User: What is the target, and where does the binder sit?

Model: The target is septicolysin from a Poribacteria bacterium, possibly just one domain of it. An 87-residue minibinder lies against a mostly helical site, formed mainly by stretches near the two ends of the target chain. All structures and effects on binding described here come from computational prediction, not laboratory measurement.

User: Here is the target sequence: MIVKLAEALILRADCQKRIQQLETRLINNAMVQDRETPAEDPSQLRLELEDISEQLLLLIKRINKTNSLSQVDEDLTFSDALANRDILHLKYGIYRDLAQAATVTQTRHSKSEVKFNSTVDVKEIQELASRLAQEHRQLDARIQEANWRVELLE

And here is the starting binder, the initial parent sequence: NELLDIIRQNARFLRDLLGQLEAKPGLDERDLREHRAALQTAEETLRALEQADAEGDDDVAASTAMVNRIIRAGRRAFDTWPEAMAR

Co-folded model of the target and the binder:
């Protein structure tokens, strides 16, 4: 059956959630009062956990292979695109915060003799942050589209 | 919740695609209608998942069925995209 990368990413997250739920169910059924039985059979819960874990392992391996070998665009792998997106987001946050911190609106020491001045061109930094935000949105949209176009490799 | 975050991300993506399709004149109304229906299904199912998570009501079978419904909606919506935007 043909599976798209986007579908695999959703299924991987679902497997992880199901494992978290199984962990809780196992812990809740780890002990019982003498002469009672647990609400759920731990042996059956363990079998379910092993089955879901094998599914998750196969998904992780196939997703990693697809990210490494398949391309979002000509000459751009998923791994490289994801790294580029992460750095764009990181830089955006830093320059956004720098522009805010360097904006001279009110002093933190009202009635103080101490003056504060920006050490950067705030307009230039705001424009840079805006450009980074736009680049991030554009790359993210291309990655999302590619996730639905690209088939999960074996 | 990582699952909900991924599904929200995909729903936003499908919403943005619909916006692009609606802005482009001359598109086949069937493709547009199919995308709207798929998006509506995904958003309704996402809201149901969010409510179940907030209430702590995690019926695994129901949750898995909703996840699969979202996957099928996404596949349906994207299958119309290349034909509608081919130009």
């Amino acid at each position: 059956m043909i599976v798209k990368l986007a579908e695999a990413l959703i299924l991987r997250a679902d497997c992880q959630k199901r494992i978290q739920q199984l962990e809780t169910r196992l812990i809740n059924n780890a002990m019982v009062q003498d002469r009672e039985t647990p609400a759920e059979d731990p042996s059956q819960l363990r079998l379910e956990l092993e089955d879901i874990s094998e599914q998750l392992l196969l998904l992780i391996k196939r997703i990693n292979k697809t990210n490494s070998l398949s391309q979002v665009d000509e000459d751009l792998t998923f791994s490289d695109a994801l790294a580029n997106r992460d750095i764009l987001h990181l830089k955006y946050g830093i320059y956004r915060d720098l522009a805010q911190a360097a904006t001279v609106t009110q002093t933190r020491h009202s009635k103080s003799e101490v003056k504060f001045n920006s050490t950067v061109d705030v307009k230039e930094i705001q424009e840079l942050a805006s450009r980074l935000a736009q680049e991030h949105r554009q790359l993210d949209a291309r990655i999302q589209e590619a996730n639905w176009r690209v088939e999960l490799l074996e | 919740n990582e699952l909900l975050d991924i599904i929200r991300q995909n729903a936003r993506f499908l919403r943005d695609l619909l916006g692009q399709l609606e802005a482009k004149p001359g598109l086949d109304e069937r493709d547009l209608r199919e995308h709207r229906a798929a998006l509506q299904t995904a958003e309704e199912t996402l809201r149901a998942l969010e409510q179940a998570d907030a209430e702590g009501d995690d019926d695994v079978a129901a949750s898995t069925a909703m996840v699969n419904r979202i996957i099928r909606a996404g596949r349906r919506a994207f299958d119309t995209w290349p034909e509608a935007m081919a130009r």

How do they meet?

Model: From the binder's first helix, Leu3 rests on target Ala13 and Asp14, and Ile6 on Ile10. Binder Asn10 hydrogen-bonds to target Trp148, while Phe13 lies against Gln144, Glu145 and Trp148.

From its third helix, Val60 meets target Arg18, Val67 meets Asp14, and Ile71 covers Glu7, Ile10 and Leu11. Binder Arg75 forms a salt bridge with target Glu7 and a hydrogen bond to the backbone of Ile2. Binder Phe78 sits against target Glu145, Trp148 and Arg149.

User: What happens with the binder mutant E2L+F13N+V60I+F78T?

Model: Predicted binding is greatly reduced. Binder Asn13 keeps only target Gln144, and Thr78 only Trp148. Ile60 merely grazes target Arg18 and Arg25, while Leu2 stays as marginal as Glu2 was. Trading broad aromatic rings for small polar groups probably uncovers the patch around Trp148, though the substitutions cannot be judged separately.

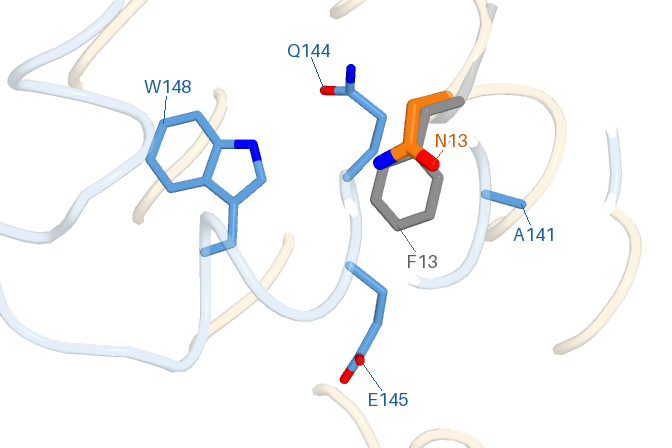
F13N is shown near target Gln144, Glu145 and Trp148, with the old side chain gray, the new one orange and target residues blue. Here and below, any dashes link polar atoms that lie close in one sampled model; some don't hold up in repeat predictions, and the text doesn't count them.

User: And Q9E+N10S+F13L+F78V?

Model: This is expected to hurt badly, and no reliable bound arrangement emerges. In the parent sequence, Gln9 only brushes target Gln144, but Asn10, Phe13 and Phe78 all meet Trp148. Shrinking them together may leave that ring poorly supported.

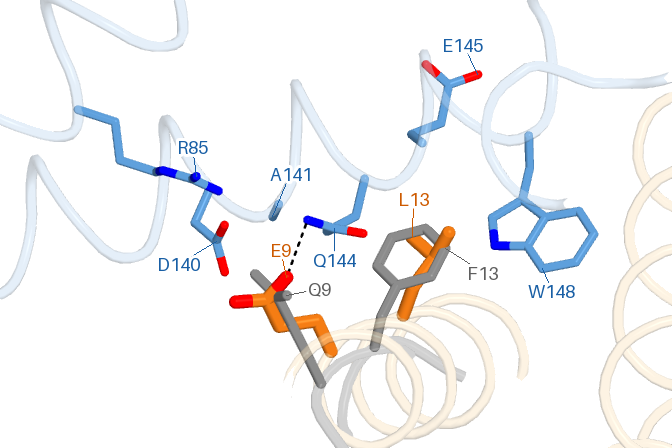
F13L and Q9E are shown with target Gln144, Glu145 and Trp148.

User: How does L3D+I7L+N10L+W81H fare?

Model: Predicted binding is sharply reduced, and the binder's placement becomes uncertain. Binder Asp3 would put a negative charge near target Asp14, and the side chain of Leu10 cannot hydrogen-bond to Trp148. Either could contribute. Binder Ile7 and Trp81 have little or no target contact in the parent sequence.

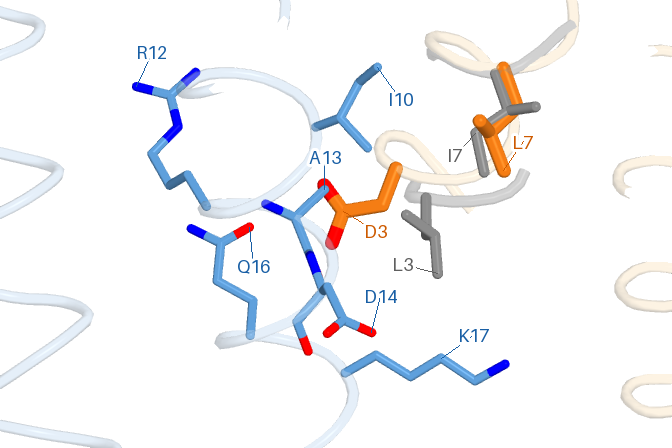
L3D and I7L are overlaid on the parent's pose near target Ile10, Ala13 and Asp14.

User: What about E2Q+F13M+R75V+F78V?

Model: The mutant is expected to hurt considerably, with no trustworthy complex to inspect. Valine at binder position 75 cannot reproduce arginine's salt bridge to target Glu7 or its hydrogen bond to Ile2. Both phenylalanine rings beside target Trp148 disappear too, so the cause may be shared.

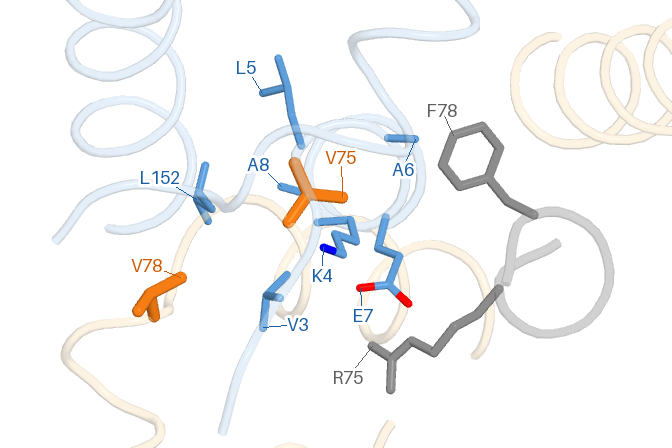
R75V and F78V are laid onto the parent's pose, with target Val3, Lys4 and Glu7 drawn.

User: What does I6V+F13W+I71V+F78M do?

Model: Predicted binding is reduced. Binder Val6 still meets target Ile10, and Trp13 keeps the partners of Phe13. However, Val71 no longer reaches target Leu11, Met78 retains only Trp148, and binder Arg75 loses its hydrogen bond to Ile2. The thinner packing along the third helix is a plausible cause.

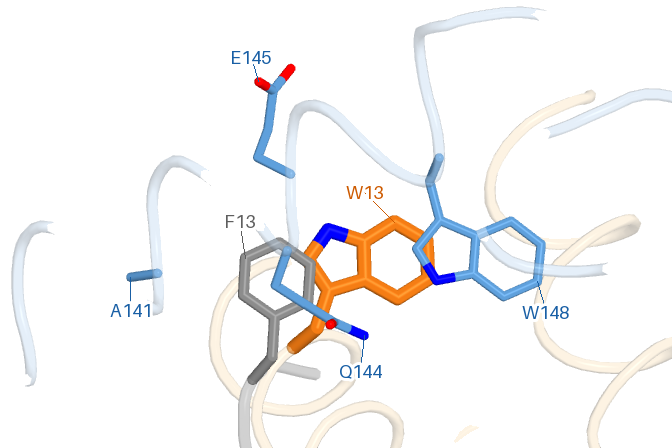
F13W is shown beside target Gln144, Glu145 and Trp148.

User: And Q9Y+F13D+D58S+R75F?

Model: Predicted binding is much reduced, and the binder has no dependable position. Binder Asp13 would bring a negative charge toward target Glu145 in place of a ring, while Phe75 cannot pair with Glu7. These seem likelier causes than replacing binder Gln9 and Asp58, which only skim the target.

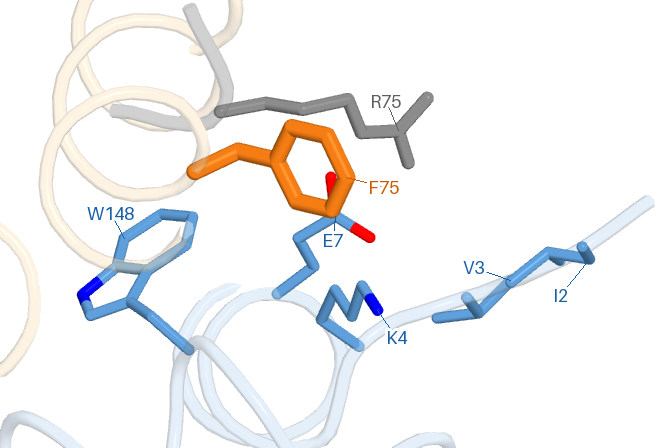
R75F is superimposed on the parent's pose near target Ile2, Glu7 and Trp148.

User: What is the effect of I6P?

Model: It is expected to hurt severely, leaving no credible docking. Binder Ile6 lies within the first helix, against target Ile10. Proline lacks the backbone hydrogen that helical bonding needs, so it may distort the helix as well as change that contact.

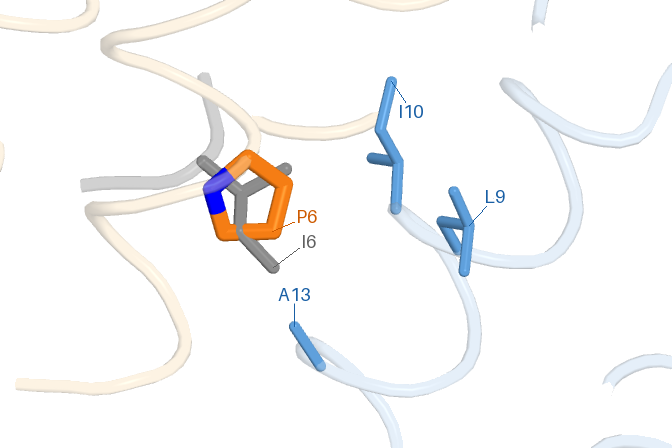
I6P is shown near target Leu9, Ile10 and Ala13.

User: How about D58S+V60E+I71L+R87K?

Model: Predicted binding is improved, and this mutant becomes the parent sequence. Where Val60 simply leaned on target Arg18, Glu60 forms salt bridges with Arg18 and Arg25, although it also approaches the like-charged Glu48. Binder Leu71 keeps the partners of Ile71. Binder Ser58 still just grazes target Gln21, Lys87 makes no stable contact, and Phe78 loses touch with Glu145. The new charge pairing is the likeliest benefit, but this mutant does not isolate it.

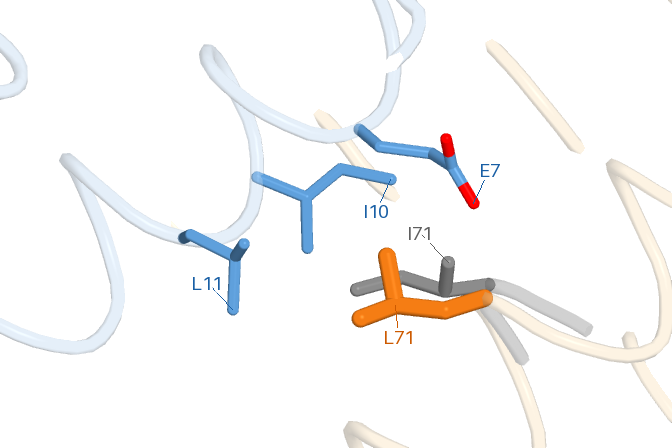
I71L is shown with target Glu7, Ile10 and Leu11.

User: What does L3M do to this parent sequence?

Model: Predicted binding is strongly reduced, with no well-defined complex. In the parent, binder Leu3 lies against target Ala13, Asp14 and Lys17. Methionine is also nonpolar but is unbranched and more flexible, so shape may matter here. The contacts alone do not explain so large a loss.

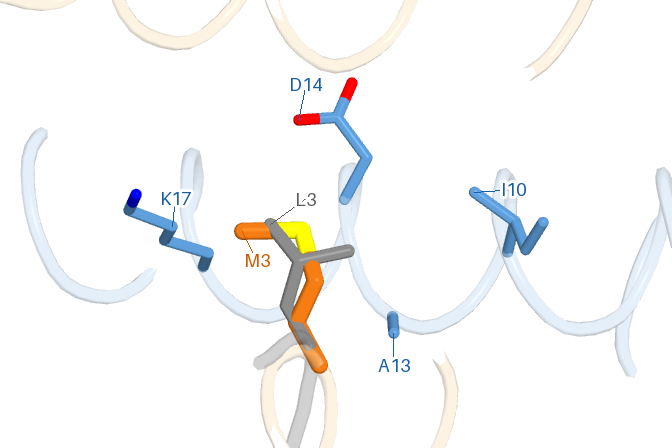
L3M is shown beside target Ala13, Asp14 and Lys17.

User: And L71F?

Model: Expect it to hurt a great deal, as the model no longer places the binder convincingly. Binder Leu71 fits against target Glu7, Ile10 and Leu11, and a wide, rigid ring may crowd that space.

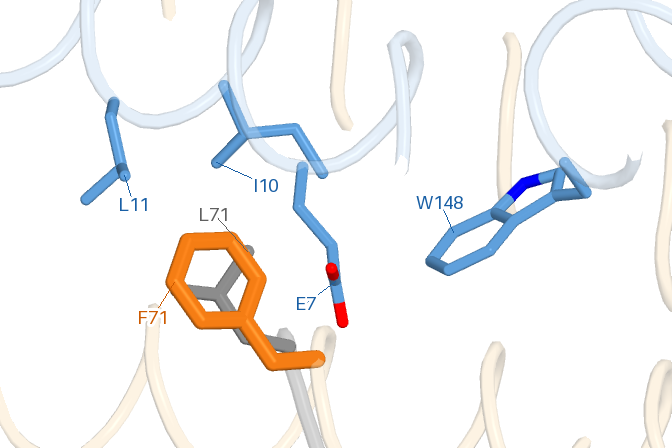
L71F is shown among target Glu7, Ile10, Leu11 and Trp148.

User: What follows from E2Q+L3F+F13L+R75H?

Model: Predicted binding is reduced. Binder Phe3 and Leu13 keep their predecessors' partners, and Gln2 remains peripheral. His75 touches target Val3, giving up arginine's contact with Lys4 and salt bridge to Glu7. A new hydrogen bond appears between binder Ser63 and target Lys17, but the lost salt bridge may outweigh it.

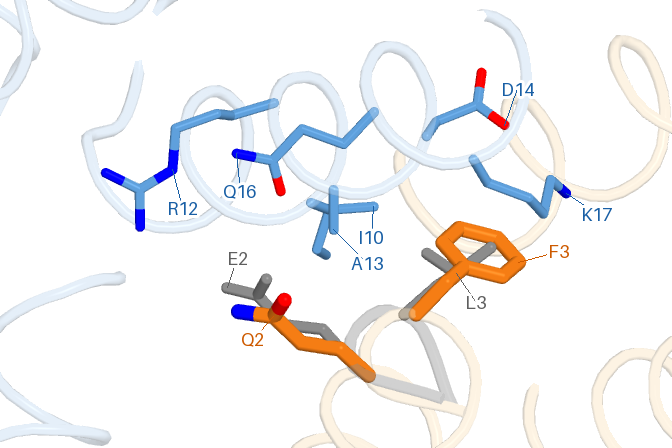
L3F and E2Q are shown near target Ala13, Asp14, Gln16 and Lys17.

User: How does L3V fare?

Model: It is expected to hurt markedly, and the binding arrangement is unresolved. Valine is shorter than leucine and less favorable in helices, so it may not span target Ala13, Asp14 and Lys17. Methionine also fares poorly here, while phenylalanine keeps those contacts in a combined mutant, suggesting that being nonpolar is not enough.

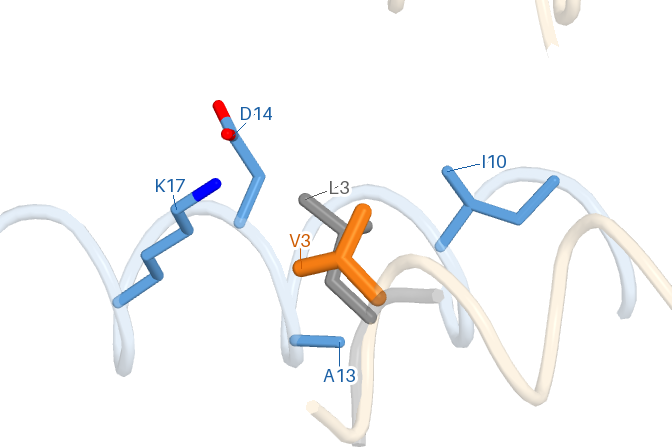
L3V is shown with target Ala13, Asp14 and Lys17.

User: What about E60Y?

Model: Predicted binding is greatly reduced. Binder Tyr60 lies against target Arg18 and hydrogen-bonds to it, but the salt bridges to Arg18 and Arg25 are gone. Since nothing else is substituted, this supports the value of a negative charge here, even with target Glu48 nearby.

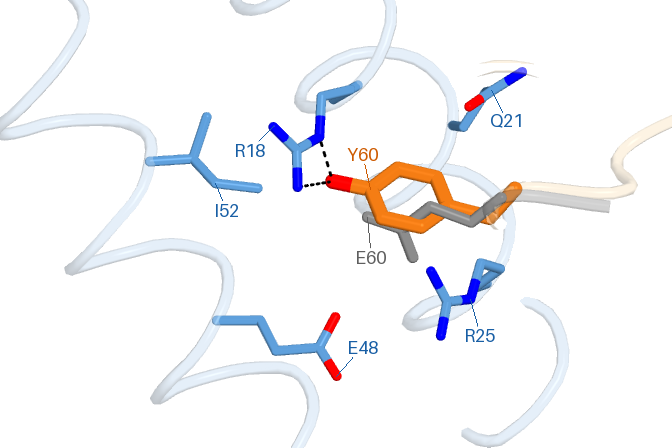
E60Y is shown near target Arg18, Arg25 and Glu48.

User: And N10L+V67K+L71V+R75M?

Model: This combination is expected to hurt heavily and yields no reliable complex. It removes the binder groups that hydrogen-bond to target Trp148 and pair with Glu7, and shortens the side chain facing Leu11. Binder Lys67 could in principle pair with target Asp14, which Val67 touches, but its own effect cannot be separated.

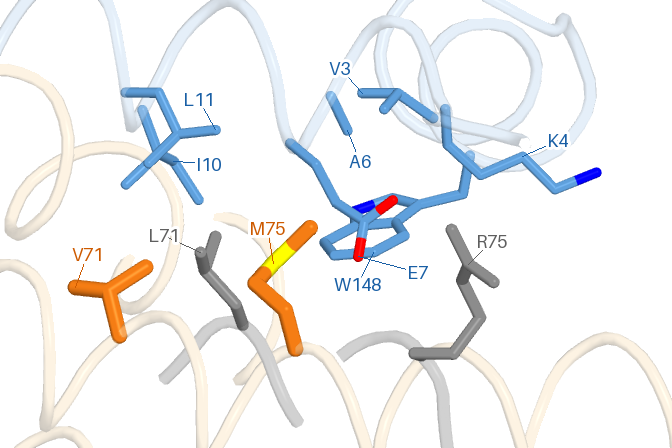
R75M and L71V are overlaid on the parent's pose near target Lys4, Glu7, Ile10 and Leu11.

User: What does P82R do?

Model: Predicted binding is improved, so the substitution joins the parent sequence. Binder Pro82, in the third helix, has no stable target contact, whereas Arg82 lies against target Arg149. Binder Phe78 and Trp81 also gain contact with target Glu145, and Ile7 with Ile10. Two arginines cannot form a salt bridge, so the gain may come from packing and from a more regular helix without proline.

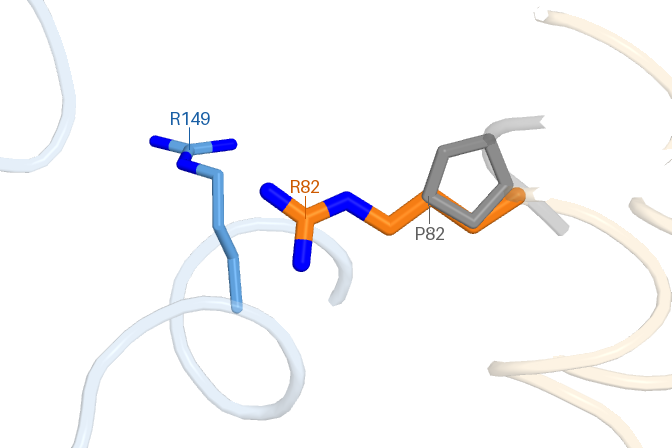
P82R is shown beside target Arg149.

User: Which design is best overall?

Model: The one carrying D58S+V60E+I71L+P82R+R87K. Its predicted binding is greatly improved over the start, and its interface is modelled with confidence.

Its sequence is: NELLDIIRQNARFLRDLLGQLEAKPGLDERDLREHRAALQTAEETLRALEQADAEGDSDEAASTAMVNRILRAGRRAFDTWREAMAK

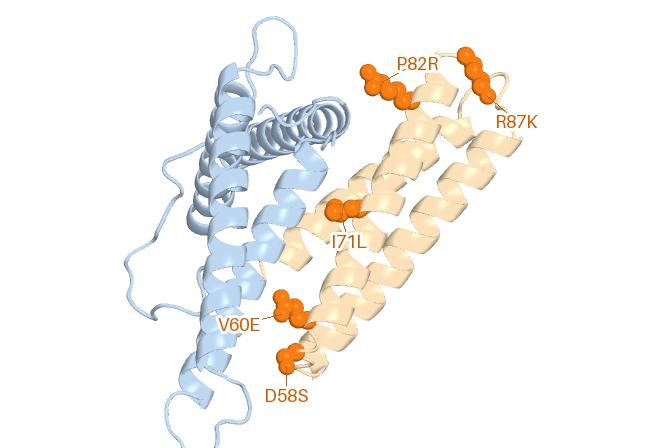
The final complex shows the target in pale blue and the binder in pale orange, with side chains that differ from the start as orange spheres.

User: What does this target want from a binder?

Model: The predictions favor nonpolar side chains of the right shape along the target's first helix. Leucine at binder position 3 suits target Ala13 and Asp14, and leucine or isoleucine at 71 covers Glu7, Ile10 and Leu11. Binder Ile7 and Val67 add packing nearby.

They also favor opposite charges: binder Glu60 facing target Arg18 and Arg25, and Arg75 facing Glu7. Around target Glu145, Trp148 and Arg149, the best design uses the rings of Phe13, Phe78 and Trp81, a hydrogen bond from Asn10, and the long side chain of Arg82. The evidence for positions 10, 13, 75, 78 and 81 comes from contacts and combined mutants, so their individual importance is less certain.

The predictions argue against proline at helical positions 6 and 82, methionine or valine at 3, phenylalanine at 71, and neutral tyrosine in place of Glu60. They also discourage shrinking several of the side chains around target Trp148 at once.